Interviewer: What surface does this binder cover on its target, the LytTr DNA-binding domain protein from Acetatifactor?

Designer: A patch where helices meet strands, mixing hydrophobic and charged side chains. All structures and binding outcomes here are computed predictions, not laboratory measurements.

Interviewer: The target sequence is: MKITLQKVDGEEEEVIIRYREMTWEISDVVRLLSGGGRRLSGVKEDGEARYYFTPEEVYYFESVDGRIYAYLEKAVYRIRESLEDISEQYAELGIVRCSRTMAVNLYQVEWLKSQPGGRILASLRNGENIVISRRYAGELRRQLRRGGGV

The starting minibinder, 75 residues long, is: HLSDAEIARRLGGFALRATEFDPEDRVPDVEIVPAGSPDATSLDAVSKALDLIEAHRRASAGTGDSLQVRILRAQ

Predicted starting complex, target first:
């Protein structure tokens, strides 16, 4: 196995693993680099390469035509998990259902505005807006009161 | 309509300040800022913002007034 180290200045650090076949050894290295924890992976719409990212990097998740997309600052990935899986696994990271088709990272919310019909408009720090439905707004208030953390 | 004093009481550890958004609003927009701890969680601020919006909705039934709550991070 060849290991190459390159010092970067001001740029984002990265690890690139080039492999012929996914083996248990390669899988163990990936698991180690992910800190043994909260990792997601997905593909770009037209690509086959699988990208790994943390749930904290995601602004929101959306179900579109039965497919689940994770929206990051500069990328959109299609993921394998359902919205139910995402909200169950990452609730303590502030990722919660906000409608039938969306889950939002509450740590990315800049402001909230009341809307007619008990809906809430949420503006995210990347400038995107999403709507929290009346049902999910009520469930979210109860959830946040119970846990002290999501 | 909730008064500014009632809003401040419900915010607890967060401060109110006037916003530059629509000064013609019947209920003033509020900003939630950490009152004492620079590491206050945004989930606590989101929880308080949701509670404030619900209380405003109940107090304003039939008027159509809206409330906007901005969540500021300490850093």
């Amino acid at each position: 196995m060849k290991i190459t180290l390159q010092k970067v200045d001001g740029e984002e650090e990265e690890v690139i693993i080039r492999y012929r076949e996914m083996t248990w050894e390669i899988s163990d290295v990936v698991r180690l680099l992910s800190g043994g924890g909260r990792r997601l992976s997905g593909v770009k719409e037209d690509g086959e390469a699988r990208y790994y990212f943390t749930p904290e990097e995601v602004y929101y998740f959306e179900s579109v035509d039965g497919r689940i997309y994770a929206y990051l600052e500069k990328a959109v990935y299609r993921i394998r998990e359902s919205l139910e899986d995402i909200s169950e696994q990452y609730a303590e990271l502030g990722i919660v259902r906000c409608s039938r088709t969306m889950a939002v990272n509450l740590y990315q919310v800049e402001w909230l505005k009341s809307q007619p019909g008990g809906r809430i408009l949420a503006s995210l720090r990347n400038g995107e807006n999403i709507v929290i439905s009346r049902r999910y707004a009520g469930e979210l208030r109860r959830q946040l009161r119970r846990g002290g953390g999501v | 309509h909730l008064s500014d004093a009632e809003i401040a009481r419900r915010l607890g550890g967060f401060a109110l300040r006037a916003t530059e958004f629509d000064p013609e609003d019947r209920v003033p927009d509020v900003e939630i800022v950490p009152a004492g701890s620079p590491d206050a969680t945004s989930l606590d601020a989101v929880s308080k913002a949701l509670d404030l919006i619900e209380a405003h909705r109940r107090a304003s039934a039939g008027t159509g007034d809206s409330l906007q709550v901005r969540i500021l991070r300490a850093q």

Could S37D weaken the interaction with the target?

Designer: Unlikely; predicted binding stays similar. The change adds a negative charge to a binder loop, but neither version docks convincingly, so there are no contacts to compare. The starting design stays.

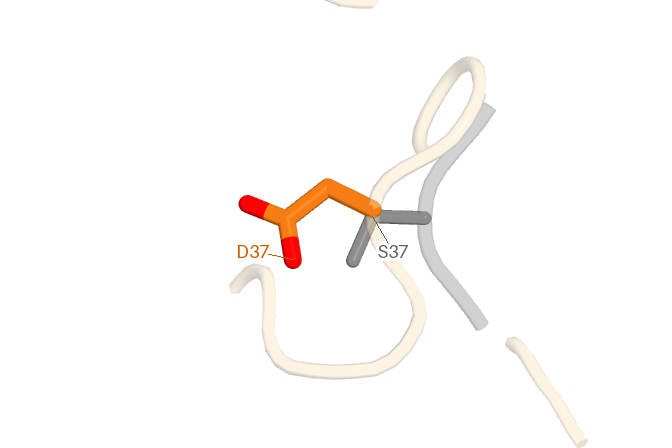
S37D has no target residue near enough to draw; close-ups show the old side chain gray, the new one orange and any target residues blue. Only one of the repeated predictions is pictured each time, with dashes for its possible hydrogen bonds; the text follows the consensus of the predictions, so the two can differ.

Interviewer: How does K48I compare with the starting design?

Designer: It is predicted to do far better and becomes the best design so far. The binder now docks in a definite position, yet its Ile48, in the second helix, makes no consistent target contact. Replacing a charged side chain with a hydrophobic one may stabilize the binder's fold.

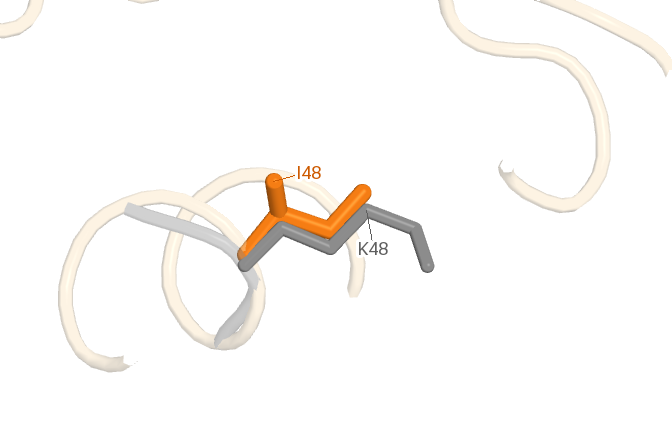
K48I, with no target residue near enough to draw.

Interviewer: With K48I kept, would the V46F variant be expected to bind the target less well?

Designer: Yes, weaker binding is predicted. Val46, on the same helix, rests against target Leu106 and Leu144. Phenylalanine also reaches target Val109 and Leu112, but binder Leu50 loses its contact with Leu112. The ring may gain ground by crowding a neighbor.

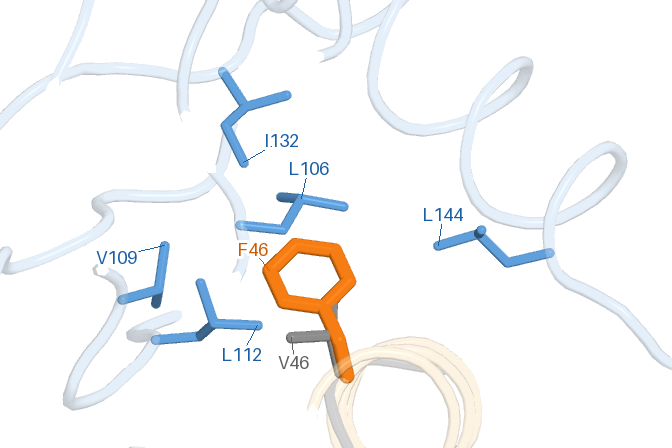
V46F among target Leu106, Val109, Leu112 and Leu144.

Interviewer: Are S47D, D51E and D65N together enhancing, neutral or detrimental?

Designer: Strongly detrimental, by prediction. Binder position 47 still meets target Leu144, and loop position 65 still grazes target Ser114. Glu51 keeps the salt bridge to target Arg145 but loses aspartate's packing against Arg141. Binder Arg57 gains target Gly118, while binder Val46 loses Leu144. This design alone cannot assign blame.

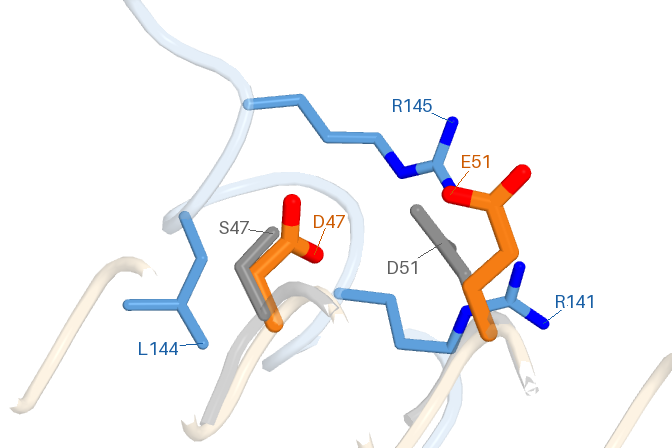
S47D and D51E beside target Arg141, Leu144 and Arg145.

Interviewer: What happens to affinity with L50D?

Designer: Predicted affinity falls sharply, and the binder no longer docks reliably. Its Leu50 sits mid-helix against target Leu112, Leu140 and Arg141. Aspartate would put a charge among those leucines, where shedding its water is probably costly.

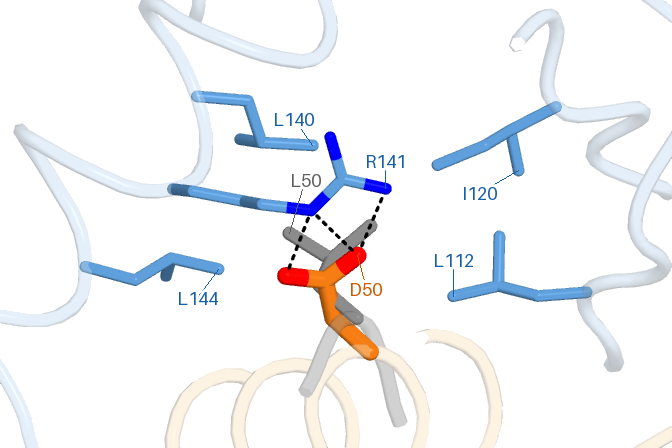
L50D facing target Leu112, Ile120, Leu140, Arg141 and Leu144.

Interviewer: Could V46A weaken the interaction?

Designer: Yes, it is expected to weaken it greatly. Valine fits against target Leu106 and Leu144, whereas alanine only brushes Leu106 and Leu112. Since phenylalanine also does worse, this spot seems to suit an intermediate size.

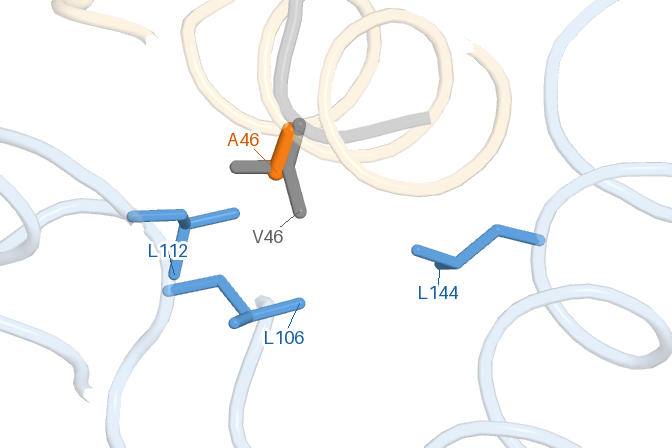
V46A near target Leu106, Leu112 and Leu144.

Interviewer: Weigh S42G, L43Y and L67V together against the best design so far.

Designer: They are predicted to underperform it badly, leaving no dependable docking. Beforehand, binder Ser42 touches target Tyr107, and binder Leu43 nestles against target Gly94, Leu106 and Tyr107. Leu67, in the binder's third strand, hydrogen-bonds through its backbone to target Ser114. Glycine may loosen the helix, or tyrosine may be too bulky, but the effects cannot be separated.

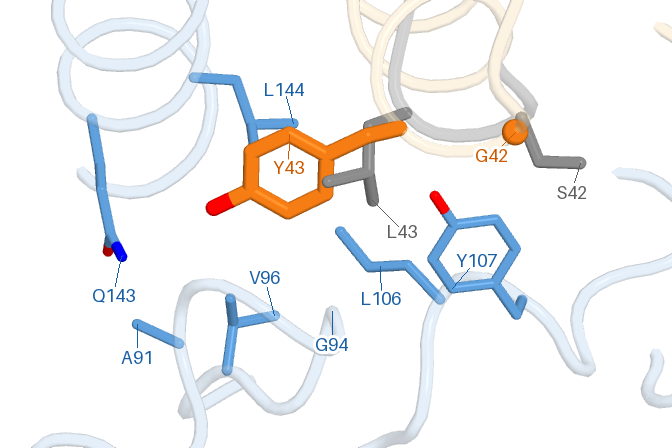
L43Y and S42G near target Gly94, Leu106, Tyr107 and Leu144.

Interviewer: Would the L43K variant be expected to bind less well?

Designer: Yes, its predicted binding is weaker. Lysine keeps target Gly94 and reaches Leu144, but gives up Leu106 and Tyr107. A flexible, charged side chain probably covers that hydrophobic patch less well than branched leucine.

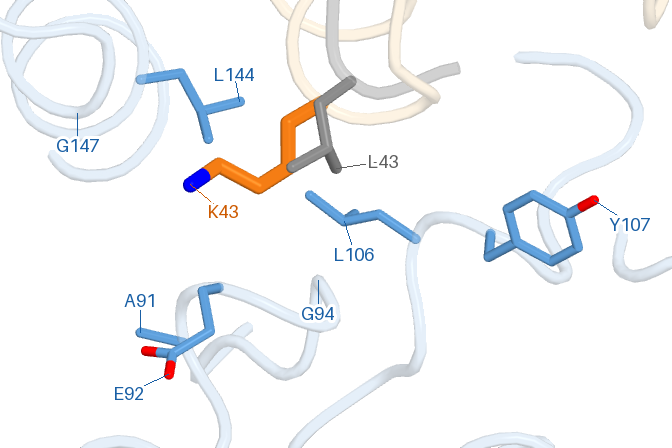
L43K with target Gly94, Leu106, Tyr107 and Leu144.

Interviewer: Classify P28L, S42D and S47D together: enhancing, neutral or detrimental?

Designer: Strongly enhancing, in the prediction, so all three join K48I in the best design so far. Binder Asp42 keeps serine's contact with target Tyr107 and adds a salt bridge to Arg125. Binder Asp47 likewise keeps target Leu144 and pairs with Arg145. Position 28, in the binder's second strand, has no lasting target contact either way.

Elsewhere, binder Val27 now meets target Lys113, binder Asp51 bridges to target Arg141, and binder Arg57 hydrogen-bonds to the backbone of target Gln115, although binder Val46 loses Leu144. Matching acids to arginines plausibly explains the gain, but no single change can take the credit. S47D also appears in an earlier losing combination, without its salt bridge.

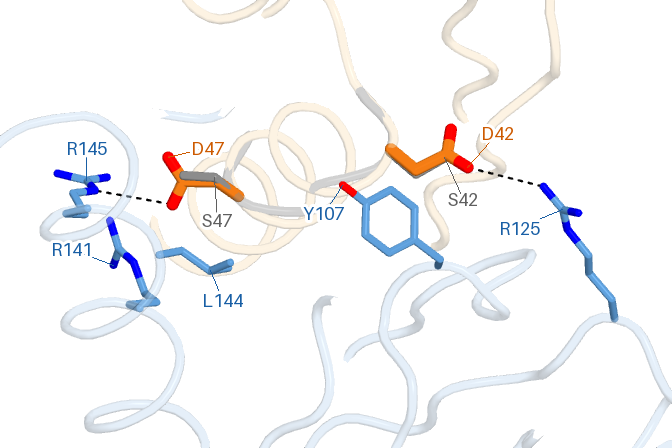
S47D and S42D with target Tyr107, Arg125, Arg141, Leu144 and Arg145.

Interviewer: What happens to affinity when A18V, P23A and D51E are added to that design?

Designer: Computed affinity falls steeply. Binder positions 18, in the first strand, and 23, in a loop, make no regular target contact before or after. Glu51 retains both of aspartate's salt bridges, to target Arg141 and Arg145. The contacts don't explain this loss.

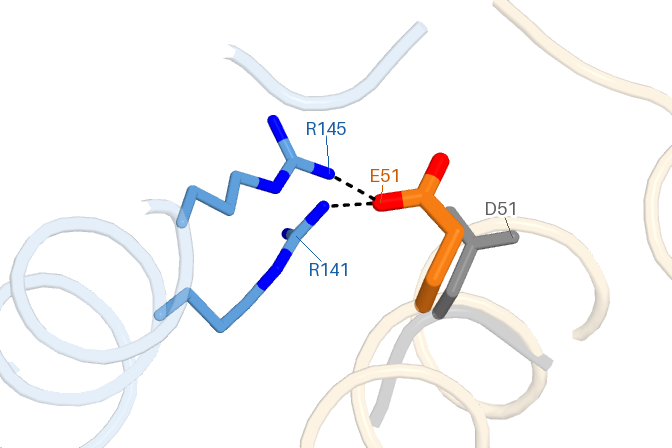
D51E beside target Arg141 and Arg145.

Interviewer: Could D51E alone weaken the interaction?

Designer: Yes, the predicted weakening is large. Here glutamate loses both salt bridges and only skims target Arg141. Every design containing it fares much worse, even when the bridges survive, so charge alone seems insufficient. The extra methylene may make the fit against these arginines less favorable.

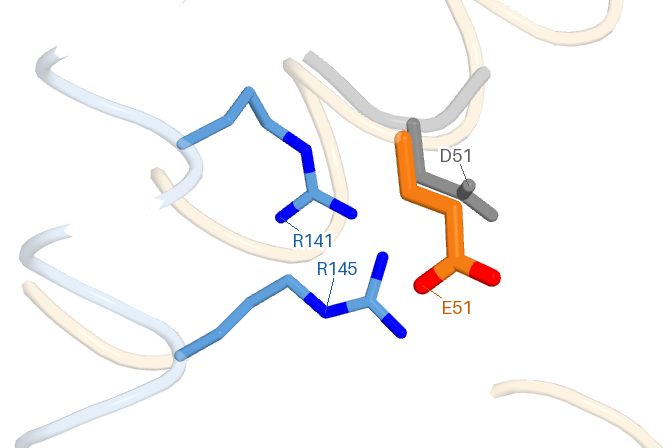
D51E alone, with target Arg141 and Arg145.

Interviewer: How does a design with L43P, V46L and L50N compare with the best so far?

Designer: It is predicted to fall far short, with no trustworthy placement on the target. The original side chains form a hydrophobic stripe: Leu43 covers target Gly94, Leu106 and Tyr107, Val46 meets target Leu106, and Leu50 meets target Leu140 and Arg141. Proline can distort a helix, leucine adds bulk and asparagine is polar, so any of them might contribute.

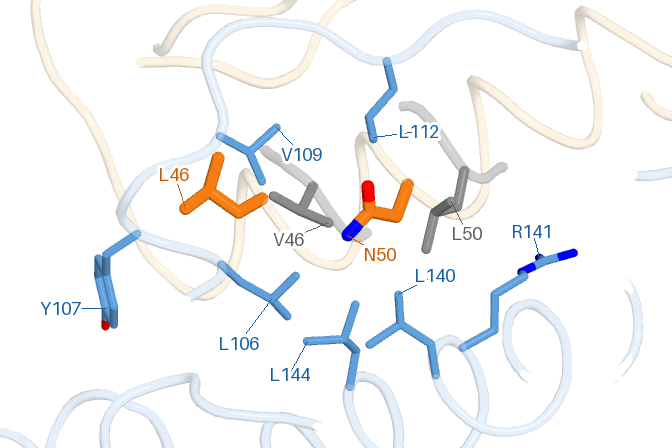
L50N and V46L, laid onto the earlier design's pose, near target Leu106, Leu112, Leu140 and Arg141.

Interviewer: Would poorer binding be expected with D42E, D44M and I53Y?

Designer: Yes, much poorer binding is predicted, and the docking becomes uncertain. Beforehand, binder Asp42 engages target Tyr107 and Arg125, binder Asp44 has no stable target contact, and binder Ile53 tucks against target Leu112, Ser114 and Ile120. Tyrosine might overfill that space, or glutamate might misplace the charge, though neither is tried alone.

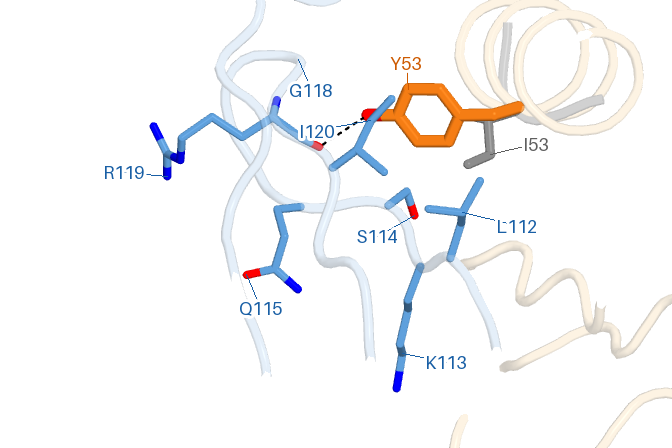
I53Y near target Leu112, Ser114 and Ile120.

Interviewer: How would you classify D47E, V69E and I71M together?

Designer: As highly detrimental to modelled affinity; no convincing complex remains. Binder Asp47 normally meets target Leu144 and Arg145, while binder Val69 and Ile71 pair backbone to backbone with target Leu112 and Glu110, respectively. Valine and isoleucine favor strands, so replacing them may undermine that pairing. Lengthening the acid at 47 could also matter.

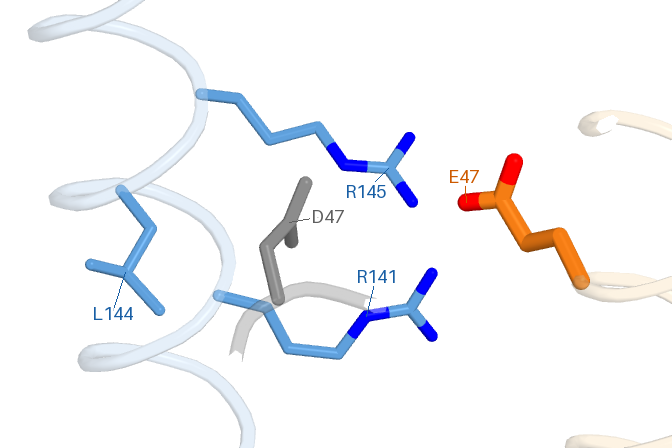
D47E, laid onto the earlier design's pose, beside target Arg141, Leu144 and Arg145.

Interviewer: What does A35L do to affinity?

Designer: Predicted affinity falls. Neither alanine nor leucine at this binder loop position keeps any steady hold on the target, so the contacts offer no explanation.

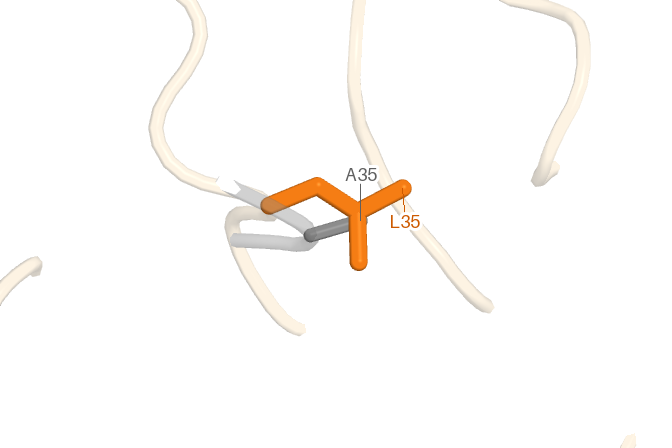
A35L, with no target residue close enough to show.

Interviewer: Could I71Y weaken the interaction?

Designer: Yes, a large weakening is predicted. The binder backbone at 71 now bonds to target Leu112 instead of Glu110, and binder Arg73 loses its packing against target Arg125. That suggests the larger side chain shifts how the strands line up, even though the bonds between them involve only backbone.

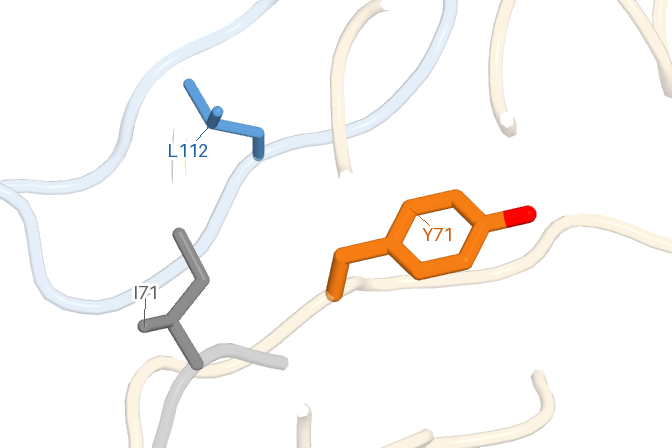
I71Y beside target Leu112, with the old binder laid onto the new pose.

Interviewer: Which design is best overall?

Designer: The one carrying P28L, S42D, S47D and K48I. It is predicted to bind far better than the start, with a confidently modelled interface. Its sequence is: HLSDAEIARRLGGFALRATEFDPEDRVLDVEIVPAGSPDATDLDAVDIALDLIEAHRRASAGTGDSLQVRILRAQ

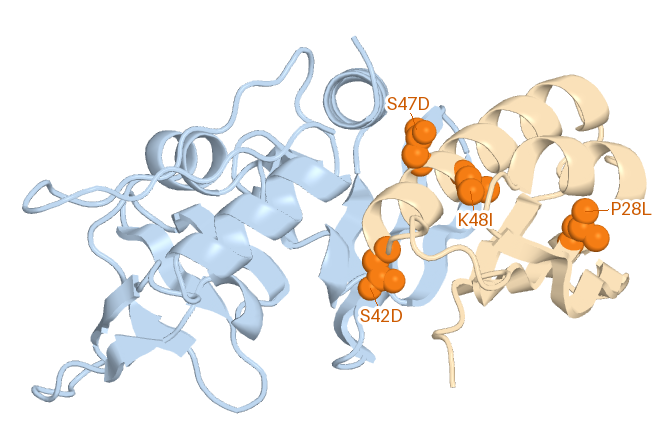
The whole final complex, target pale blue and binder pale orange, with side chains that differ from the start as orange spheres.

Interviewer: So what does this target want from a binder?

Designer: The predictions favor a helix with moderately sized hydrophobic side chains. Binder Leu43, Val46, Leu50 and Ile53 cover the patch formed by target Leu106, Tyr107, Leu112, Ile120 and Leu140. Around it they favor aspartates: binder Asp42 for target Arg125, and binder Asp47 and Asp51 for the target's Arg141 and Arg145 pair. Farther along, binder Arg57 bonds to the target backbone at Gln115 and Arg119. Binder Ile48 seems to help indirectly.

They also favor a strand whose Leu67, Val69 and Ile71 pair with the backbone of target Ser114, Leu112 and Glu110. Between them, binder Gln68 and Arg70 lie against target Trp111, with Arg70 also forming a salt bridge to Glu110.

On the binder, the predictions argue against lysine at 43, aspartate at 50, a much smaller or larger side chain at 46, glutamate at 51, tyrosine at 71 and leucine at 35. Side-chain size appears to matter here alongside charge and hydrophobicity.